Side-chain substitutions in a minibinder against a Bacillales protein

The target is a homeodomain-like domain-containing protein from Bacillales, and the sequence used here may be just one domain of it.

Target sequence: MPWKQAATVILSDRQRKILESFKKGTHTPLHFIERSTIILMAADGITNKQIARETGLDRNKVKLWRIRWDKASAETAKVEAERPNALKAHIQSVLSDEQRSGAPATFTPEQVAHIIAIACQSPKEHGVPMSHWTPSELARQAVKQGIVESISPRQVGRFLKRCGLEASSQPVLAQSEHREP

Starting minibinder, 69 residues: SEEERLKKIISVLSFLIDKIKKNIEYTKNDKKLSKKEKKKEVKKLESNLAFLKFLRKRYKERLEEVQSQ

The predicted pose of the binder on its target:
Amino acid sequence: MPWKQAATVILSDRQRKILESFKKGTHTPLHFIERSTIILMAADGITNKQIARETGLDRNKVKLWRIRWDKASAETAKVEAERPNALKAHIQSVLSDEQRSGAPATFTPEQVAHIIAIACQSPKEHGVPMSHWTPSELARQAVKQGIVESISPRQVGRFLKRCGLEASSQPVLAQSEHREP
Amino acid sequence: SEEERLKKIISVLSFLIDKIKKNIEYTKNDKKLSKKEKKKEVKKLESNLAFLKFLRKRYKERLEEVQSQ
């Protein structure tokens, strides 16, 4: 291996509690939950390879966030010692994308799951005269149904790809395997 | 009701998880694929499976919260 991979991640109890709270938040964007999970698993001694395997995240993204956490670790310790009430906001900043170019659209796991649920129903059930969903029509439906304020078709396509869904596949609900309780 | 909606979403995720598991087995046994192609496809399917399980776990935890209020 050309690189030393495992920067040791050591978390104080307070840092750990903050990261756990991001994981549990009902309004926490999916990417914050994923990044928090990376750092928590790393603190438990889990390798980049294993983190990627268990989360379904790209290994390079796992490595990126471990490196970013490590680079911020001295400042995090300083904030905790000198300005403890600012620690949560500091950690949010460490786990954020760069703010200078404007905030990218973010989505909660619940919003993602609702989009997936629509994708599993037939387009005709939603009044769409198509045999199969497209990412464009799913994006329009997610906005129309109030799941998100906006979402690009490309972002919908990325969520579908992460779930192993093919836009040209017949709707999952057309298989009639879901039963009403 | 929110509880019924959560249960339906968990059911959909569970169905997709089972489908991905079957596709992993089909890929491993597909005589038309090379060993390298099998490994690449299985890795992709395992990534999909992990993400779906991550979502389902969160929905199950939320369902527990709703039921325990």

The site is largely helical and draws on separate stretches of the target: K23 to T37, R53 to G56, P109 to Q121, and K161 to Q175. It mixes nonpolar side chains with charged ones and accessible backbone groups.

The binder meets it with two helices. On helix 1, I9 touches target H114, while V12 and L16 lie against target C120. On helix 2, N48 hydrogen-bonds to the backbone of target K161 and R162, F51 and L52 meet target C163, and Y59 rests on target E110 and A113.

All structures and outcomes below are computed predictions, and none has been checked by experiment. Each candidate is built from and compared with the reference, the best design up to that point. Residues belong to the binder unless identified as the target's.

1. What does R62D, on helix 2, do to binding? Prediction: It is predicted to weaken binding. R62 only grazes target T26, so little direct contact is at stake, but the aspartate puts a negative charge near target E110. Repulsion is the likely cost, and a new salt bridge between K44 and target E166 does not make up for it.

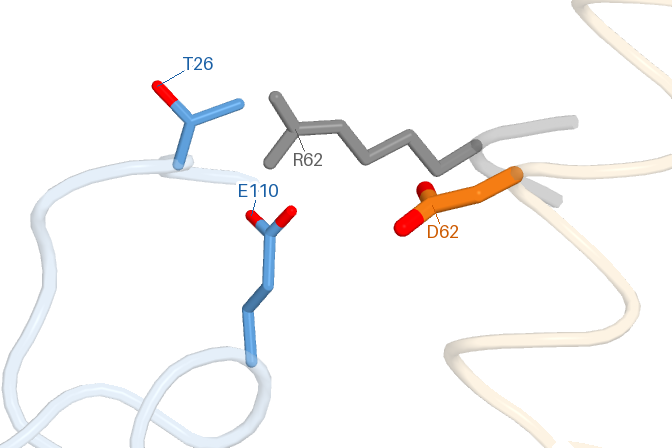
R62D beside target T26 and E110, with the old side chain in gray, the new one in orange and target residues in blue. Throughout, dashed lines are the polar contacts of just the one model drawn; the text follows the consensus of the predictions, so the two can differ.

2. How does L16F/A50L, with one substitution on each helix, compare? Prediction: It ranks far worse. In the reference, L16 sits against target C120 and L165, and A50 skims target R53 through G56. Both replacements are bulkier and might crowd the interface, but the candidate cannot be placed reliably, so neither its contacts nor each substitution's share is known.

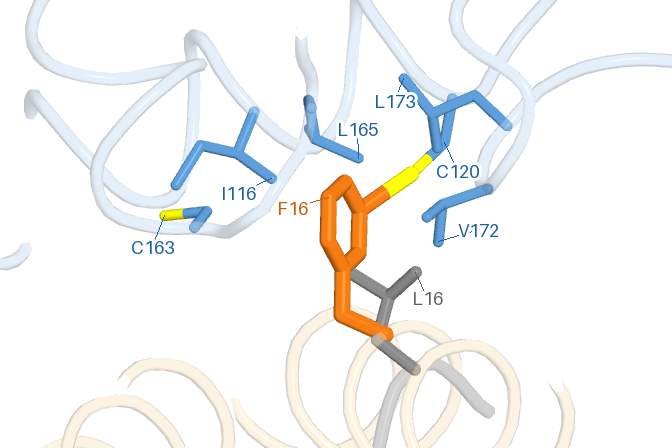
L16F with target I116, C120, L165 and V172 among the surrounding residues.

3. What follows from L55W on helix 2? Prediction: The candidate is a poorer predicted binder. Tryptophan keeps leucine's contact with target P109 and also reaches target V112. However, F51 loses target L30 and F54 loses target I33, which suggests that the large indole fits only at the expense of its neighbors' packing.

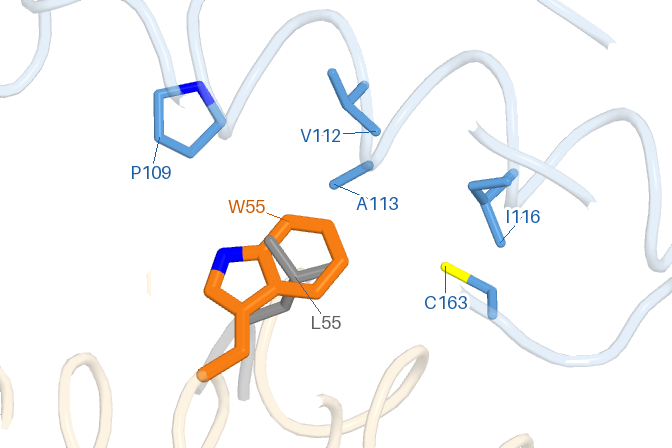
L55W near target P109, V112, A113, I116 and C163.

4. How does L16Y fare on helix 1? Prediction: It is predicted to impair binding severely. No trustworthy bound arrangement emerges, so tyrosine's contacts are uncertain. Leucine's partners, target C120 and L165, are nonpolar and may suit a compact aliphatic chain better than a rigid ring carrying a hydroxyl.

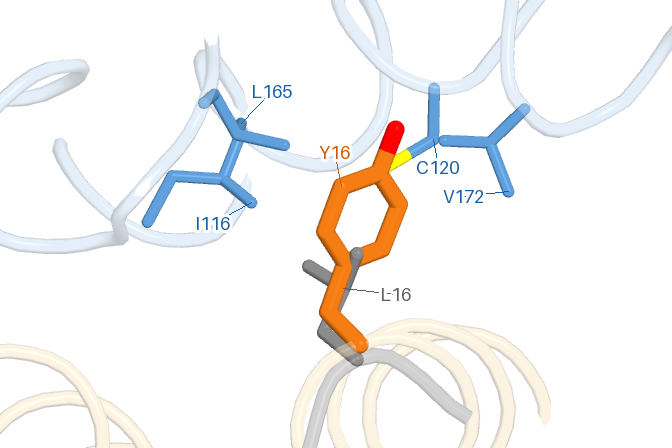
L16Y, laid onto the reference's pose, with target I116, C120, L165 and V172.

5. What happens with R58I/R62Q, which removes two positive charges from helix 2? Prediction: Binding is predicted to weaken greatly. R58 hydrogen-bonds to the backbone of target K23 and G25, leans on target P109 and forms a salt bridge with target E110. Isoleucine offers only nonpolar contact, with target I33 and P109, while Q62 settles more closely against target T26. The lost polar interactions may matter, but the two substitutions cannot be judged separately.

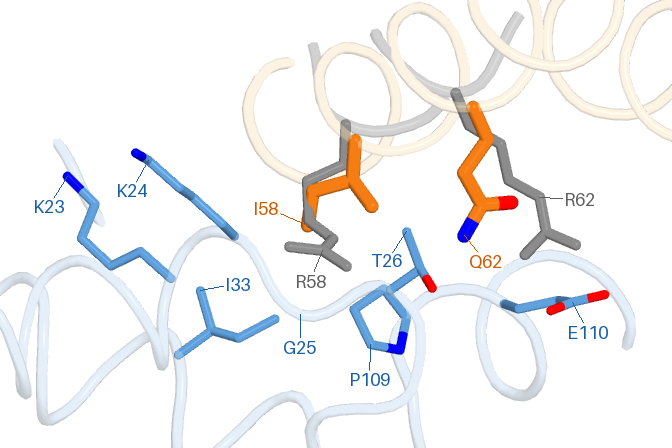
R58I/R62Q among target K23, G25, T26, I33, P109 and E110.

6. Where does I20W/R62M rank? Prediction: It ranks much worse than the reference. On helix 1, I20 hardly reaches target C163, whereas tryptophan hydrogen-bonds to that residue's backbone and touches target G164 and L173. On helix 2, methionine trades arginine's faint contact with target T26 for packing against target E110. These added contacts do not explain the result, though losing a positive charge near that glutamate could contribute.

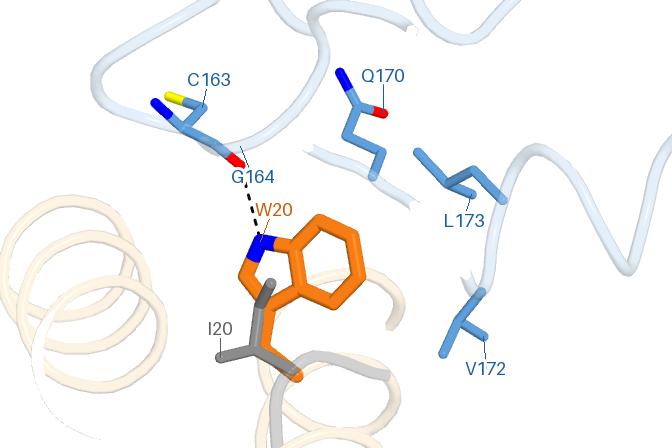
I20W with target C163, G164, Q170, V172 and L173.

7. What is the effect of F51Y, which adds a hydroxyl on helix 2? Prediction: The candidate is a far poorer predicted binder. F51 nestles among target L30, R162 and C163, linking distant parts of the target chain. With tyrosine, the binder's placement becomes uncertain. One plausible reading is that this spot lacks room or a hydrogen-bond partner for the hydroxyl.

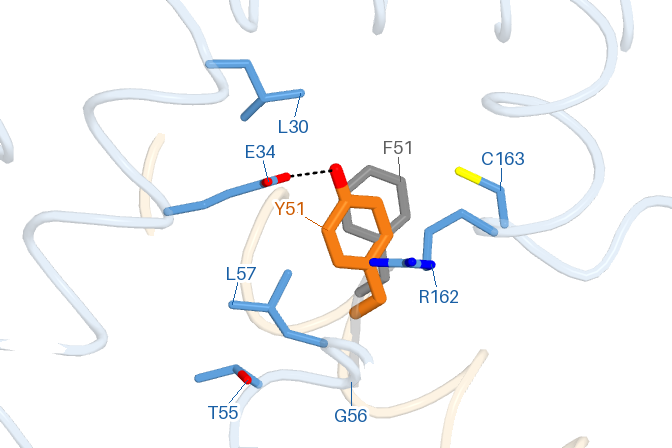
F51Y surrounded by target residues including L30, E34, R162 and C163.

8. How does E46K/L55K, which brings two lysines to helix 2, affect binding? Prediction: It is predicted to impair binding greatly. E46 has no lasting contact with the target, while L55 lies on target P109. Placing a charge at that nonpolar contact is a reasonable suspect, but the substitutions come together and the modelled complex is too uncertain to show what either lysine does.

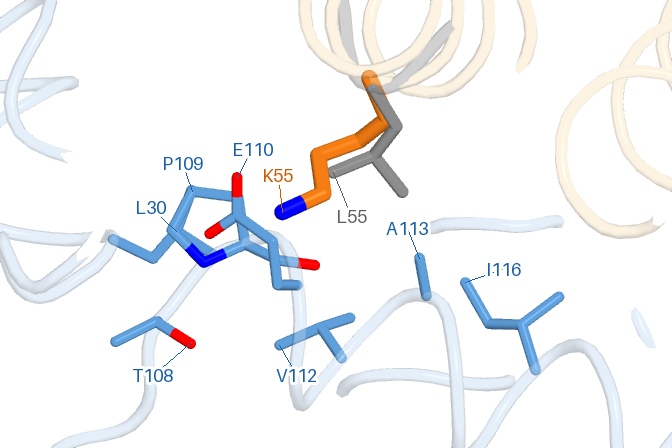
L55K, laid onto the reference's pose, near target L30, P109, E110 and V112.

9. What does R58P/R62Y do on helix 2? Prediction: It ranks far worse. Neither new residue keeps a steady hold on the target, so the hydrogen bonds, packing and salt bridge of R58 disappear. The binder also shifts, parting S47 from target G56 and F51 from target L30. Proline lacks the backbone NH needed for helical hydrogen bonding and may distort the helix, although its effect is not isolated.

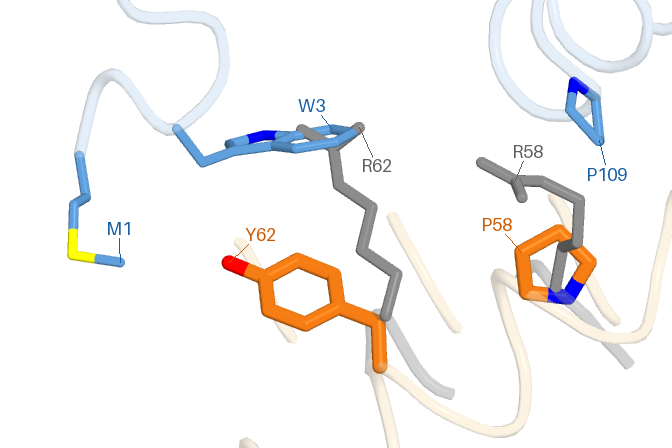
R58P/R62Y, with the old binder laid onto the new pose, alongside target M1, W3 and P109.

10. How does K8I/F15A on helix 1 compare? Prediction: It ranks about the same, and the reference stands. Position 8 has no stable target contact with either side chain, and alanine gives up only a glancing touch between F15 and target V172. Elsewhere, K44 gains a salt bridge with target E166 and F51 reaches target V112, without net benefit. Both substituted positions appear peripheral in this design.

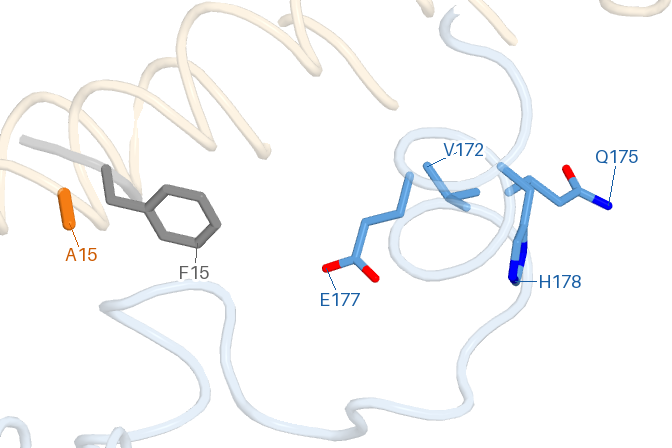
F15A near target V172, Q175, E177 and H178.

11. What comes of S47Y/A50M, which enlarges two small residues on helix 2? Prediction: The pair is predicted to weaken binding. Serine's hydrogen bond to the backbone of target G56 gives way to tyrosine packing against target G56 and L57. Methionine rests on target R53, which alanine only brushes. This edge of the site may accommodate bulk poorly, though either substitution could be responsible.

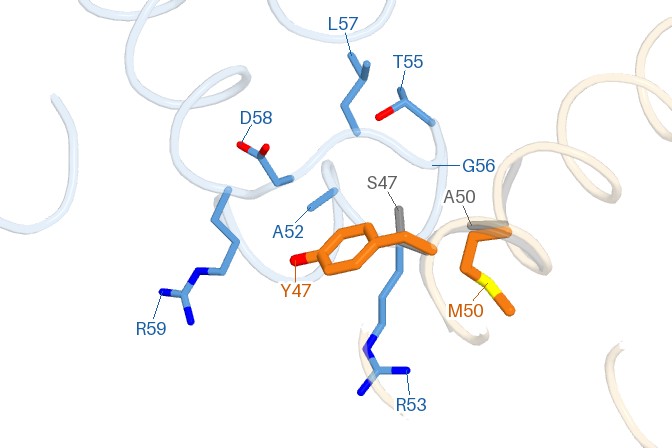
S47Y/A50M beside target R53, T55, G56 and L57.

12. What does L13F do on helix 1? Prediction: It is predicted to improve binding, and the candidate becomes the reference. Leucine makes no consistent contact, whereas phenylalanine reaches target A113 and I116. The ring probably covers a nonpolar patch on that target helix which the shorter side chain leaves unused.

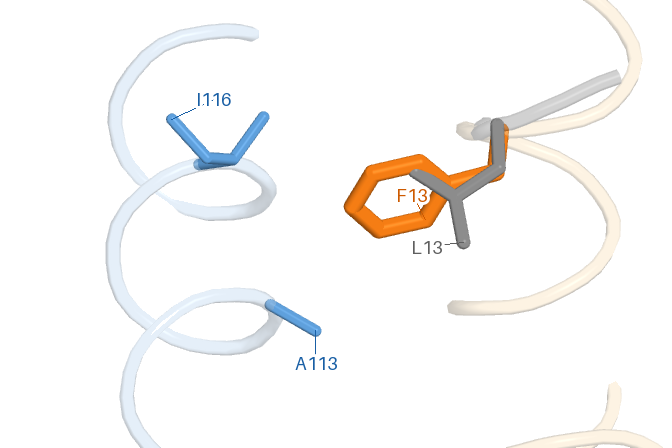
L13F next to target A113 and I116.

13. How does F13M/L16F, which moves the aromatic ring along helix 1, fare? Prediction: It is a much poorer predicted binder, so F13 and L16 stay. Methionine holds target A113 but loses target I116. F16 touches target C120 and L165, where leucine in this reference holds just the cysteine, and I9 regains target H114. Either substitution could be costly, although every candidate so far with a ring at position 16 ranks far worse.

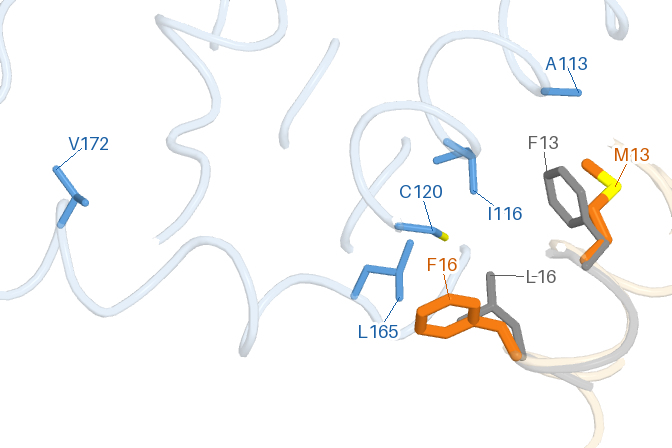
F13M/L16F with target A113, I116, C120, L165 and V172.

14. What is the effect of E2R/K19R on helix 1? Prediction: The pair is predicted to strengthen binding, and both arginines enter the reference. Position 2 has no persistent contact before or after. R19 lightly brushes target G164 and L165, where lysine has no steady partner, and R62 now lies against target T26. These small changes explain little. A more positive binder may suit nearby acidic target residues, but neither substitution can take the credit alone.

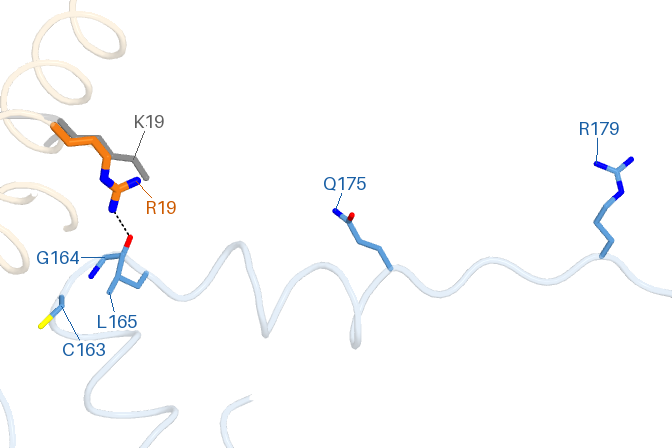
K19R near target C163, G164, L165, Q175 and R179.

15. Where does K22R, on helix 1, rank? Prediction: It ranks roughly level with the reference and is not kept. Neither side chain engages the target steadily, and the charge is conserved, which fits the neutral result. F15 picks up a contact with target L173 to no evident advantage.

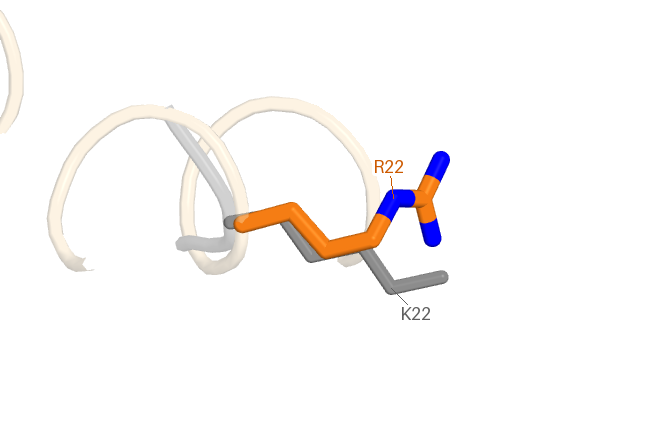
K22R, with no target residue close enough to be drawn.

16. What happens with S47G on helix 2? Prediction: Predicted binding is essentially unchanged, and serine stays. Glycine gives up the hydrogen bond to the backbone of target G56 and only skims target G56 and R162, while F15 again meets target L173. That bond seems dispensable, so added bulk is the likelier explanation for the S47Y/A50M result.

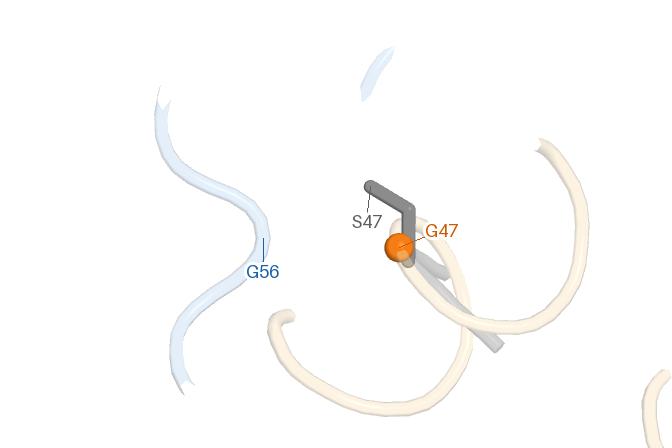
S47G beside target G56.

17. How does I9Y/R58Y, which puts a tyrosine on each helix, compare? Prediction: It ranks better and becomes the reference. I9 touches target H114 and A117, whereas Y9 spans target E110, A113 and H114. Y58 lies on target I33 and P109, giving up arginine's hydrogen bonds and salt bridge. The binder shifts, so that R2 now pairs with target E110, L6 rests against the same glutamate, and F54 trades target L30 for target E34. V12 leaves target C120, and L55 leaves target P109. Since I58 has the same partners as Y58 in a candidate that ranks far worse, those contacts alone cannot explain the gain. The new hold of helix 1 on target E110 may compensate for losing R58, but neither tyrosine is tested alone.

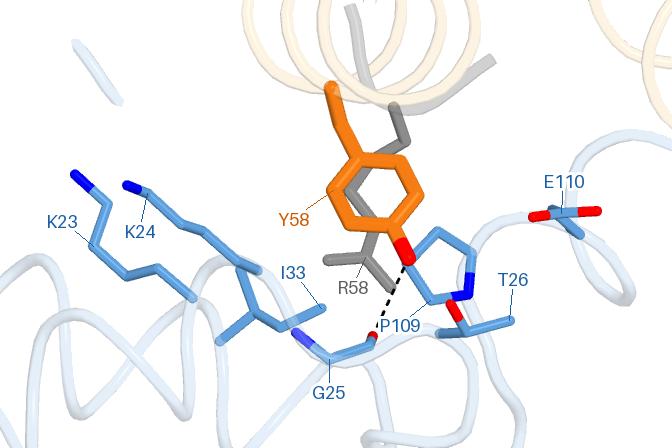
R58Y among target K23, G25, I33, P109 and E110.

The best design overall carries E2R/I9Y/L13F/K19R/R58Y. It ranks far better than the starting design, and its interface is predicted with confidence.

Final sequence: SREERLKKYISVFSFLIDRIKKNIEYTKNDKKLSKKEKKKEVKKLESNLAFLKFLRKYYKERLEEVQSQ

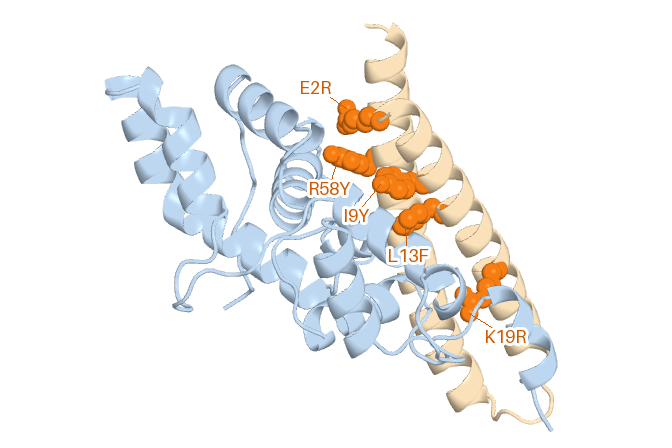
The whole final complex, with the target in pale blue, the binder in pale orange and side chains that differ from the start as orange spheres.

The predictions favor a binder that covers the target helix from P109 to C120 with nonpolar and aromatic side chains. The clearest single gain is phenylalanine at position 13, against target A113 and I116. Leucine is preferred at 16, beside target C120, and Y59 lies on target P109, E110 and A113. Tyrosines at 9 and 58 are favored as a pair, as are arginines at 2 and 19, with R2 ultimately supplying a positive partner for target E110.

On helix 2, the predictions favor phenylalanine at 51, between target L30, R162 and C163, along with leucine at 55 and arginine at 62. Position 47 accepts a small residue, either serine or glycine. The hydrogen bonds from N48 to the target backbone and the nonpolar packing of L52 and F54 also carry the modelled interface, although these positions, like 59, are never varied.

The predictions argue against aromatic rings at 16, a hydroxyl on the ring at 51, tryptophan at 55 and a negative charge at 62. On the less direct evidence of paired substitutions, they also disfavor lysine at 55, proline at 58, tryptophan at 20 and extra bulk at 47 and 50. A larger side chain is most promising where it reaches unused nonpolar surface, and added contacts alone do not ensure stronger predicted binding.